# Mutating a nanobody against a hemerythrin-like protein

The target was a hemerythrin-like metal-binding protein from Desulfobacterales: MSEKLIWLPAYQVGEPEIDLQHKKLFKMINALQSEYESGNNKTNIQNILEEMGNYLNTHFSCEEGYLKNHPNLAKHRKEHWMFVEKTMKYTRDFDANDAIFEYDILDFLKRWLVNHVLNTDIVFFRELKKQSAVKPDCKCSNQS

The starting binder was a nanobody (VHH): EVQLVESGGGLVQAGGSLRLSCVASGITSDNRQMAWYRQPPGNERDWVATILGEWYAYADSVKGRFTVSRDNAKNTLYLQMNSLEPEDTATYYCWDRSGKIWGQGTLVTVSS

The two are predicted to dock like this:
């Protein structure tokens, strides 16, 4: 419940660039949890949420670029959409109301990210590797 | 420093349409979270729509009627407002989250 995310080999989708991005998202969620547990400073939480929102946009665009010809891309994008929308709503509510940052959003972020990687990303990227010798088209500006 | 200037407000009849613009100066990234808010007369400022890159969200009261969009080449955020209702009457503000900067606002009046 309060445990931080730990990167496990089972989370690897098999595309190094995407695997690094997933690791960075794990680190961002852990940083948010660390701030919640140690100080719960509104400005620090706001800065982490800003960085995470910007990175999610970059990451999902890169991921969808790899998957642009996959027959279930629309379903994959719907998962990204729902996650970004809920994260944006929480950030907006937090900014406006000076609310205490709540454990429920941390739990949501952790569960969503792990489930999305295990149940959606891994399946799609493994299918992509089986079908193609052609290198994927990705437009991400890699930060690693 | 980011500066925001809204335009496009005016008087419109119920059922009509209006397009608001927010021209930003000093913005250096397409990834900035930006939003439209509105302040009805005598009321607090309410959230309308948010855009972050390709992603967007809308308040329930405007879903299906309003569309937020962005022209990065012009550093301009848009709000297309269709099927306007008298309850949409407000001063509309553009907001940049990273800079925590508001525009001056543009008044929209919807007559019955």
């Amino acid at each position: 419940m309060s445990e931080k995310l730990i990167w496990l080999p089972a989370y690897q989708v098999g595309e190094p660039e995407i695997d690094l991005q997933h690791k960075k998202l794990f680190k961002m969620i852990n940083a948010l949890q660390s701030e919640y547990e140690s100080g719960n400073n509104k400005t620090n939480i706001q800065n982490i949420l800003e960085e995470m929102g910007n990175y999610l946009n970059t990451h999902f665009s890169c991921e969808e670029g790899y998957l642009k010809n996959h027959p279930n891309l629309a379903k994959h994008r719907k998962e990204h959409w729902m996650f970004v929308e809920k994260t944006m709503k929480y950030t907006r509510d937090f900014d406006a109301n000076d609310a205490i940052f709540e454990y429920d959003i941390l739990d949501f972020l952790k569960r969503w990210l792990v489930n999305h990687v295990l149940n959606t990303d891994i399946v799609f990227f493994r299918e992509l590797k089986k079908q193609s010798a052609v290198k994927p088209d990705c437009k991400c500006s890699n930060q690693s | 420093e980011v500066q925001l200037v809204e335009s496009g407000g005016g008087l419109v009849q119920a059922g009509g349409s209006l397009r608001l613009s927010c021209v930003a100066s000093g913005i250096t990234s397409d990834n900035r979270q930006m939003a439209w808010y509105r302040q009805p007369p005598g009321n607090e400022r309410d959230w309308v729509a948010t855009i972050l890159g390709e992603w967007y969200a809308y308040a329930d009261s405007v879903k299906g009627r309003f569309t937020v969009s962005r022209d990065n080449a012009k550093n301009t955020l848009y709000l297309q407002m269709n099927s306007l209702e008298p309850e949409d009457t407000a001063t509309y503000y553009c907001w940049d989250r990273s800079g925590k900067i508001w525009g001056q606002g543009t008044l929209v009046t919807v007559s019955s």

The site was a helical surface of the target, with a largely hydrophobic patch around Trp81, Val84 and Met88, polar residues such as Asn57, and the acidic Glu50, Glu64 and Asp95. The nanobody's CDR1 loop lay by target Asn54 and Asn57, CDR2 covered the patch, and CDR3 reached Gln46, Glu50 and Asp95. Numbering is sequential along each chain and follows no antibody scheme.

All structures and binding effects described here were computed, not measured. Each trial added mutations to the incumbent, the best nanobody so far.

## Trial 1

Asparagine 31 went to aspartate and tryptophan 55 to tyrosine. Both original residues had hydrogen-bonded to target Asn57, and Trp55 had also covered target Phe60, His80, Trp81 and Val84. The variant's predicted affinity increased, and it became the incumbent.

Tyr55 packed against target Asn57, Trp81 and Val84, while Asp31 only grazed the surface. These sparser contacts did not explain the gain, although the smaller ring may have fitted more comfortably.

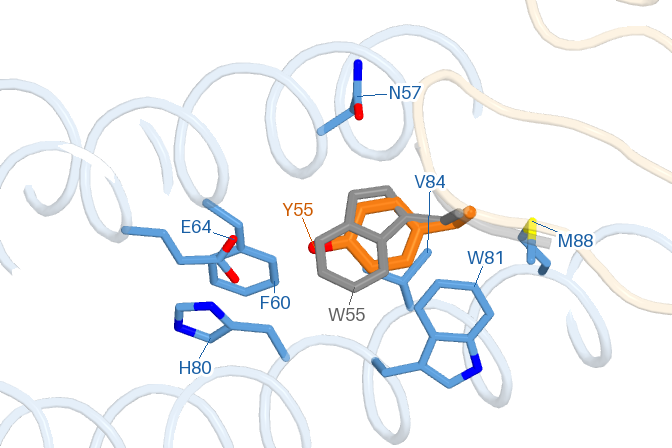
Tryptophan 55 (gray) to tyrosine (orange), with target residues including Asn57, Trp81 and Val84 in blue. Each close-up shows one of several predicted models, with close polar atoms joined by dashes; a bond that most other predictions lack is treated as absent in the text.

## Trial 2

Tyrosine 55, on the hydrophobic patch, went to phenylalanine, and serine 98, hydrogen-bonded to target Glu50, went to asparagine. The prediction was that the pair may render the nanobody far less potent at binding. No reliable pose emerged, so the cost of losing the tyrosine hydroxyl could not be separated from the CDR3 change.

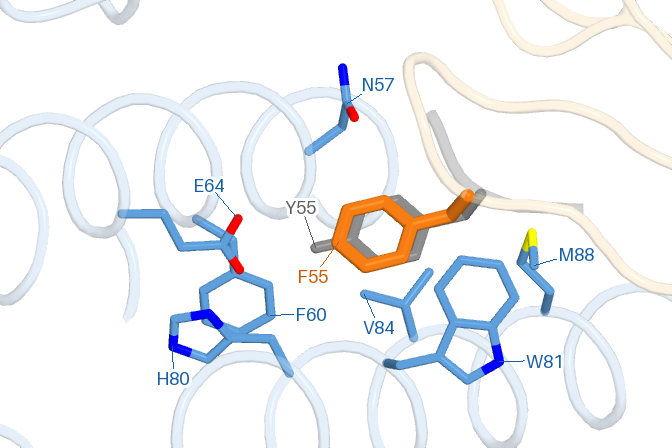
Tyrosine 55 to phenylalanine, near target Asn57, Trp81 and Val84.

## Trial 3

Serine 98 and lysine 100 both went to arginine. Ser98 had its hydrogen bond to target Glu50, while Lys100 only brushed target Gln46. Modelled binding was improved, and both mutations were kept.

Arg98 lay against target Glu50 and formed a salt bridge with it, and Arg100 packed against and hydrogen-bonded to target Gln46. Arginine's reach and multiple hydrogen-bond donors probably suited this polar, acidic edge. A close approach between binder Glu54 and target Glu64 also disappeared.

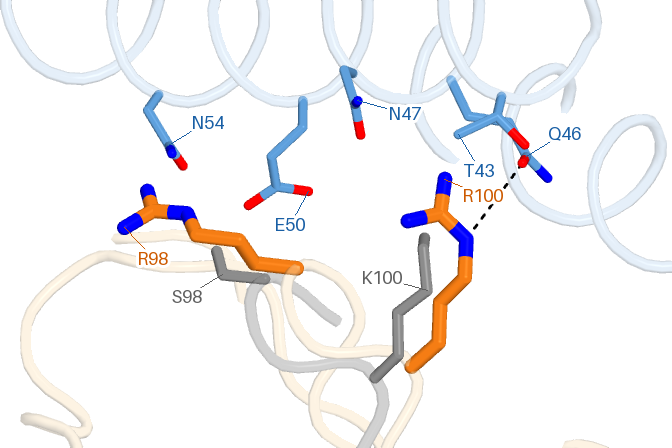
Serine 98 and lysine 100 to arginine, near target Gln46, Asn47 and Glu50.

## Trial 4

Tyrosine 55, on the patch, went back to tryptophan, and arginine 97 went to lysine. Arg97 had bridged target Glu50 and Asp95, touched Thr91 and hydrogen-bonded to the Gln46 backbone. Predicted affinity decreased sharply. The complex could not be modelled with confidence, though the larger ring may have fitted poorly, and lysine may have been unable to span arginine's partners.

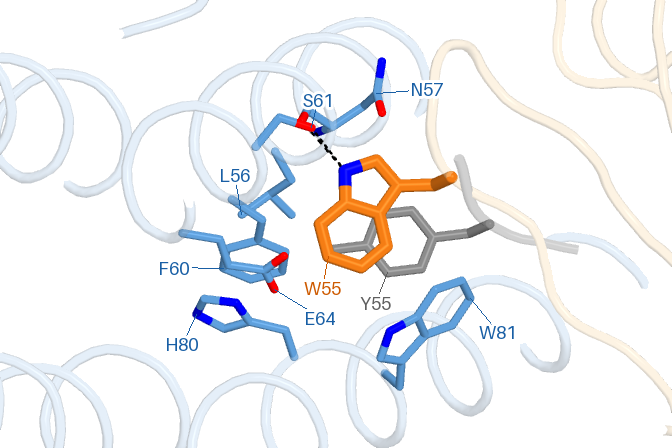
Tyrosine 55 to tryptophan, near target Asn57, Phe60 and Trp81.

## Trial 5

Glutamate 54, whose backbone hydrogen-bonded to target Asn57, went to lysine. Arginine 97, between target Glu50 and Asp95, went to tyrosine. The model suggested that these mutations may make a more potent binder, and the variant became the incumbent.

Lys54 formed a salt bridge with target Glu64, albeit near the positive Arg77, and Tyr97 lay across target Thr91, Arg92 and Asp95. Elsewhere, binder Asp31 gained a hydrogen bond to target Asn57, and binder Gln33 settled against target Met88 and hydrogen-bonded to its backbone. Together these contacts apparently outweighed the lost arginine salt bridges.

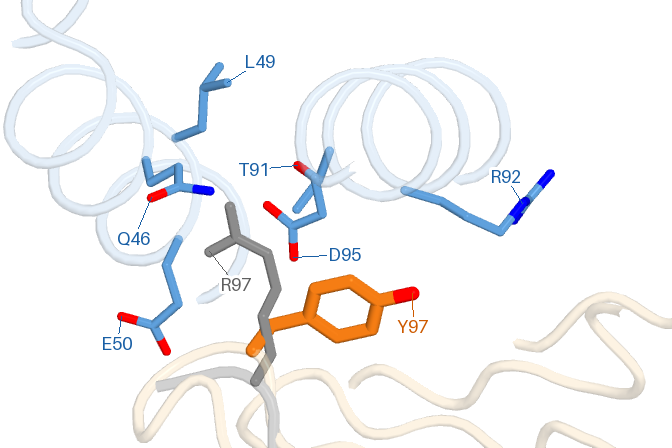
Arginine 97 to tyrosine, near target Glu50, Thr91, Arg92 and Asp95.

## Trial 6

Leucine 52, resting on target Gly53, Asn54 and Met88, went to histidine. Tyrosine 97, on target Thr91, Arg92 and Asp95, went back to arginine. Computed binding was impaired.

His52 hydrogen-bonded to target Asn54 and Arg97 recovered its salt bridges, but binder residues 33 and 52 both lost their hold on target Met88. The added polar contacts seemed a poor exchange for that packing.

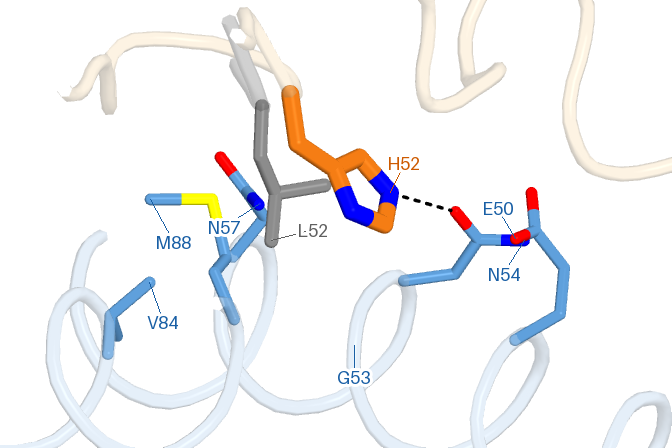
Leucine 52 to histidine, near target Gly53, Asn54 and Met88.

## Trial 7

Arginine 32, which skimmed target Glu50 and Asn54, went to histidine, and glycine 99, which had no lasting contact, went to asparagine. Predicted affinity was roughly maintained, and the incumbent stayed. Both positions remained peripheral, probably explaining the tolerance. Binder Asp31 lost its hydrogen bond to target Asn57, suggesting that this bond was dispensable.

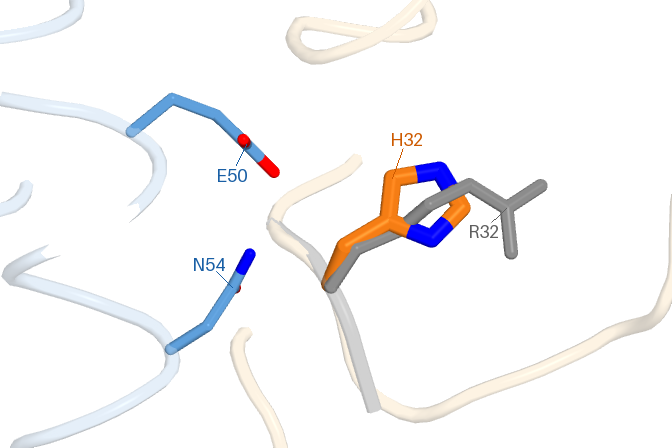
Arginine 32 to histidine, near target Glu50 and Asn54.

## Trial 8

Isoleucine 51, in marginal contact with target Met88, went to leucine. Tyrosine 55, against target Asn57, Trp81, Val84 and Met88, went to tryptophan. The pair was expected to leave the nanobody far less potent at binding.

Leu51 made no stable contact. Trp55 regained target Phe60 and His80 but left Met88, and binder Gln33 lost its hydrogen bond to that methionine's backbone. The bulkier ring may have shifted the neighboring loops, although Leu51 could have contributed.

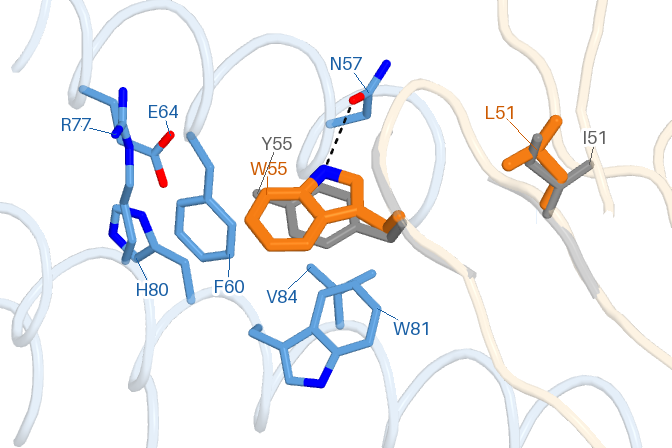
Isoleucine 51 to leucine and tyrosine 55 to tryptophan, with target Phe60, His80 and Trp81.

## Trial 9

Aspartate 31, hydrogen-bonded to target Asn57, went to glutamine, and tyrosine 56, against target Trp81, went to asparagine. Binding was impaired in the model. Gln31 kept the bond and added a backbone hydrogen bond with target Asn54, while Asn56 still touched target Trp81. The contacts gave no clear reason for the decline.

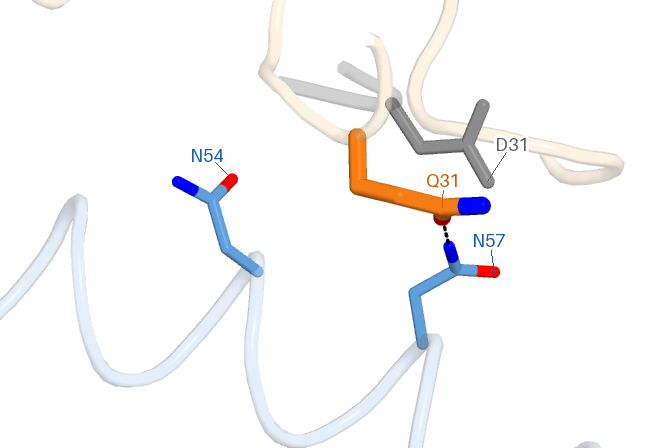
Aspartate 31 to glutamine, near target Asn54 and Asn57.

## Trial 10

Glutamine 33, which held target Met88 and Thr91, went to asparagine, and tyrosine 55, on the patch, went to glycine. Predicted affinity decreased steeply, and the binding mode was uncertain. Removing the ring probably uncovered hydrophobic surface, and the shorter amide may have fallen short of the target backbone.

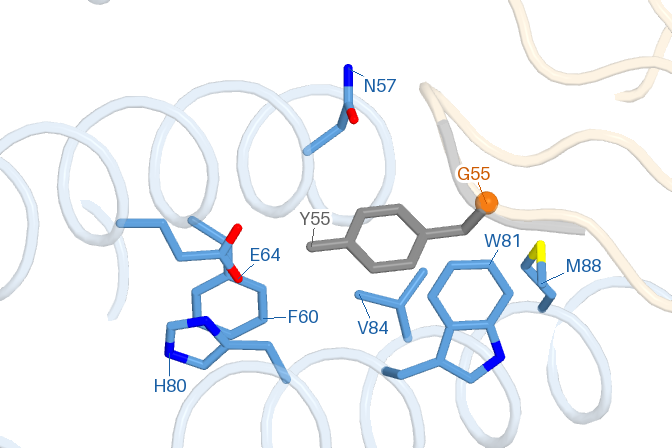
Tyrosine 55 to glycine, overlaid on the incumbent's pose near target Trp81, Val84 and Met88.

## Trial 11

Aspartate 31, bonded to target Asn57, went to methionine. Arginine 100, which touched target Gln46 and hydrogen-bonded to Asn47, went to lysine. The calculation indicated that the pair may make a much less potent binder.

Lys100 kept both contacts, but Met31 found no steady partner, and binder Gln33 came away from target Met88 and Thr91. This hinted at a disturbed CDR1, without clearing the lysine.

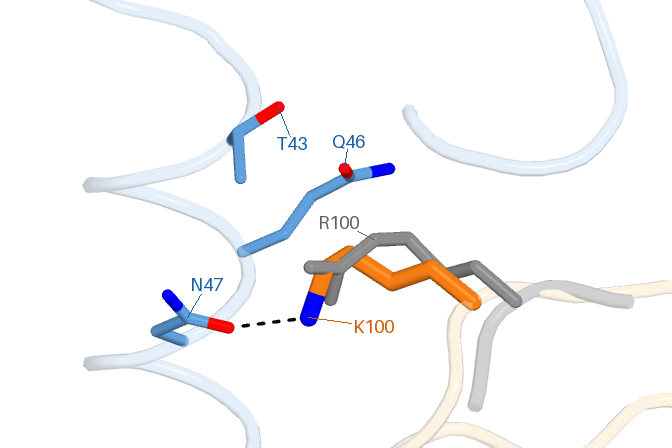
Arginine 100 to lysine, near target Thr43, Gln46 and Asn47.

## Trial 12

Tyrosine 56, on target Trp81, went to threonine, and alanine 57, which grazed target Glu85 and Met88, went to serine. Modelled binding was essentially preserved, and the incumbent was retained. Thr56 scarcely reached target Trp81, but Ser57 hydrogen-bonded to target Glu85, perhaps compensating for the lost packing.

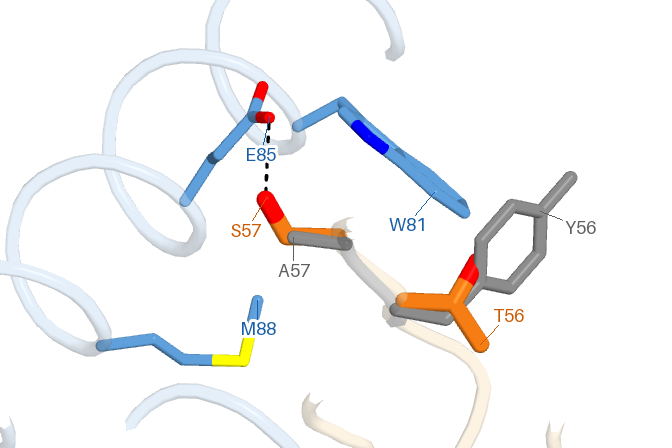
Tyrosine 56 to threonine and alanine 57 to serine, near target Trp81, Glu85 and Met88.

## Trial 13

Leucine 52 went to isoleucine and tyrosine 55 to histidine. Both original side chains had leaned on target Met88. The variant's computed affinity decreased greatly, with no dependable pose. Branching nearer the backbone may have cramped position 52, or the smaller, more polar ring may have covered the patch poorly.

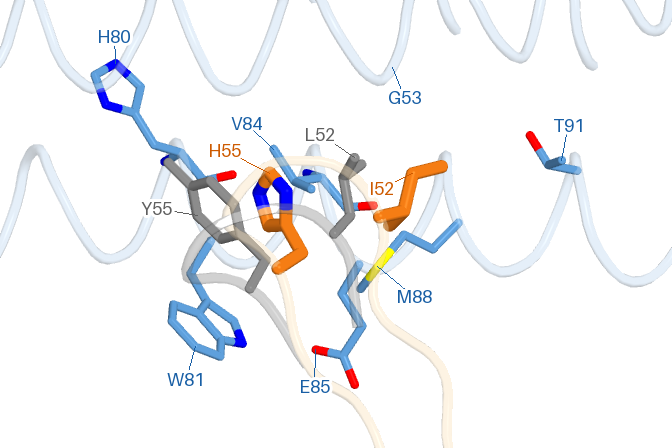
Leucine 52 to isoleucine and tyrosine 55 to histidine, overlaid on the incumbent's pose near target Trp81, Val84 and Met88.

## Trial 14

The binder's glycine 53, just touching target Asn57, went to asparagine, and arginine 98, paired with target Glu50, went to leucine. These mutations were predicted to render the nanobody far less potent at binding. Its placement was unresolved, but leucine cannot form a salt bridge, and replacing glycine may have strained CDR2.

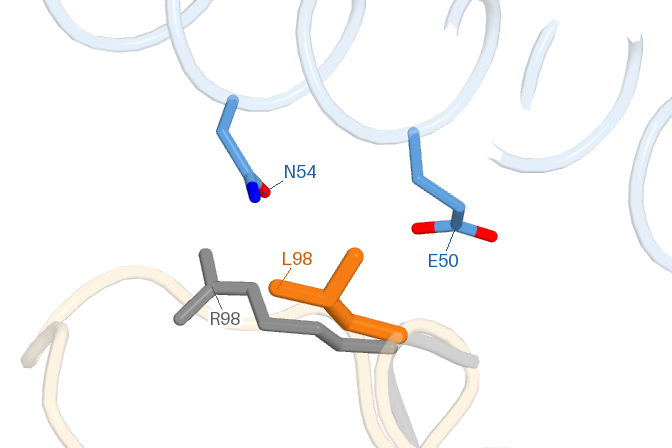
Arginine 98 to leucine, near target Glu50 and Asn54.

## Trial 15

The binder's glycine 53, beside target Asn57, went to aspartate, and tyrosine 55, on the patch, went to lysine. Predicted binding was severely impaired. There was no trustworthy structure to inspect, though burying new charges near target Trp81 and Val84 would probably be costly.

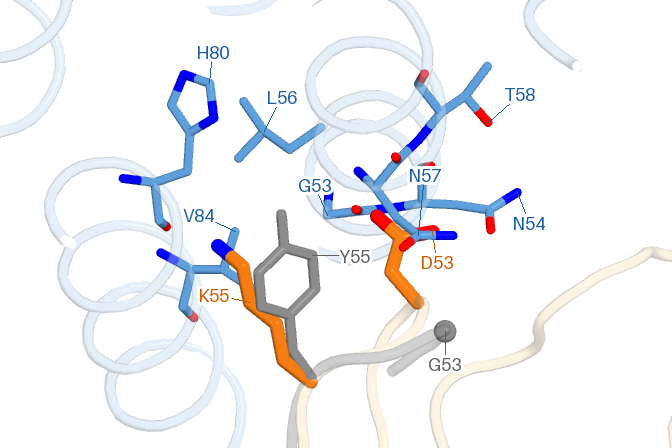
Glycine 53 to aspartate and tyrosine 55 to lysine, overlaid on the incumbent's pose near target Asn54, Asn57 and Val84.

## Trial 16

Tyrosine 56, on target Trp81, went to phenylalanine, and tyrosine 97, across target Thr91, Arg92 and Asp95, went to tryptophan. Modelled affinity decreased.

Both rings kept their partners, and Trp97 added a hydrogen bond to target Asp95. However, binder Gln33 let go of target Met88, so the local gain may have come at the expense of CDR1's fit.

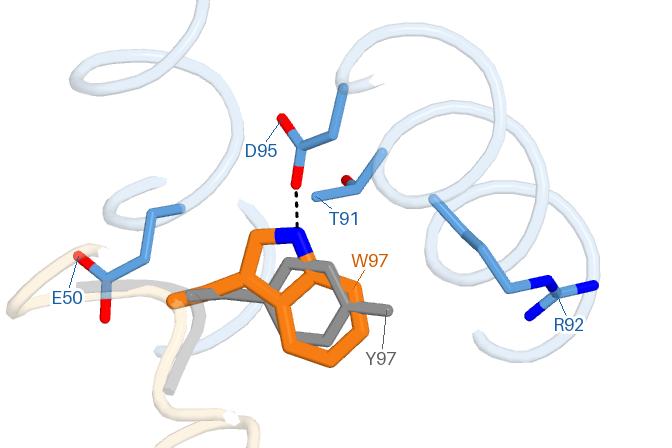
Tyrosine 97 to tryptophan, near target Thr91, Arg92 and Asp95.

## Trial 17

Threonine 50, against target Met88, went to valine, and tyrosine 56, against target Trp81, went to phenylalanine. The model suggested that the pair may leave the nanobody much less potent at binding.

Each side chain lost a hydroxyl yet kept its packing, so the direct contacts did not explain the drop. Binder Asp31 and Gln33 both lost their hydrogen bonds to the target, hinting at an indirect effect.

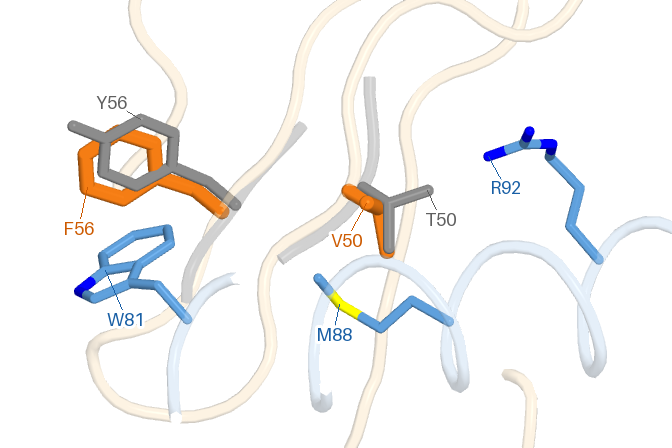
Threonine 50 to valine and tyrosine 56 to phenylalanine, near target Trp81, Met88 and Arg92.

## Trial 18

Tyrosine 56, on target Trp81, went to valine, and tyrosine 97, on target Thr91, Arg92 and Asp95, went to lysine. Computed binding was greatly impaired.

Val56 hardly reached target Trp81. Lys97 turned toward target Leu49 and Glu50 and formed a salt bridge with Asp95, while binder Gln33 again lost target Met88. A charge pair apparently could not replace the packing of two rings.

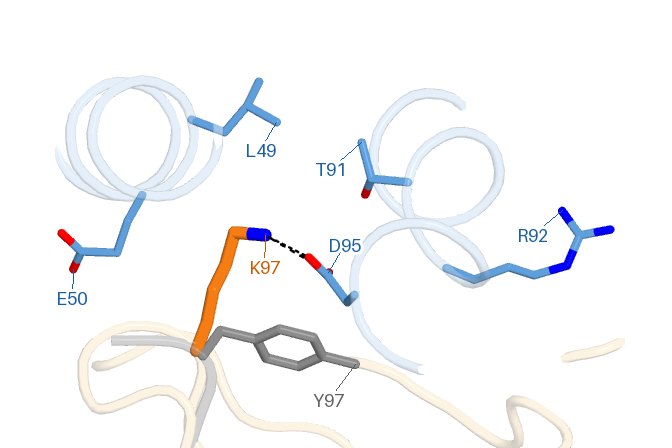
Tyrosine 97 to lysine, near target Leu49, Glu50 and Asp95.

## The best design and what the target favored

The best design came from trial 5 and also carried the mutations of trials 1 and 3, giving Asp31, Lys54, Tyr55, Tyr97, Arg98 and Arg100. Its interface was confidently modelled, and it was predicted to bind far better than the starting nanobody.

Its sequence was: EVQLVESGGGLVQAGGSLRLSCVASGITSDDRQMAWYRQPPGNERDWVATILGKYYAYADSVKGRFTVSRDNAKNTLYLQMNSLEPEDTATYYCWDYRGRIWGQGTLVTVSS

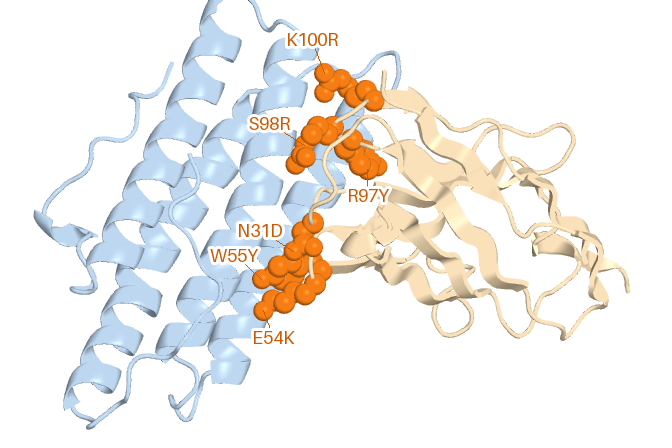
The final complex, with the target pale blue, the binder pale orange and side chains that differ from the start as orange spheres.

Because mutations always came in pairs, each positional preference remains an inference. The predictions favored tyrosine at binder position 55, over target Trp81, Val84 and Met88, and at 97, across target Thr91, Arg92 and Asp95. They also favored surrounding target Met88 with binder Gln33, Thr50 and Leu52, and the glutamine's hydrogen bond disappeared in many of the poorer variants. Binder Tyr56 covered target Trp81, though threonine was tolerated there alongside Ser57. Binder Trp47 and Trp95 contacted target Arg92 and Asp95, respectively, but were never varied.

At the edges, the predictions favored long, positive side chains: Lys54 by target Glu64, Arg98 by target Glu50, and Arg100 by target Gln46 and Asn47. They disfavored variants that replaced Tyr55 or Tyr97, even with another aromatic residue, gave binder Gly53 a side chain, or gained a polar contact at the cost of the packing around target Met88.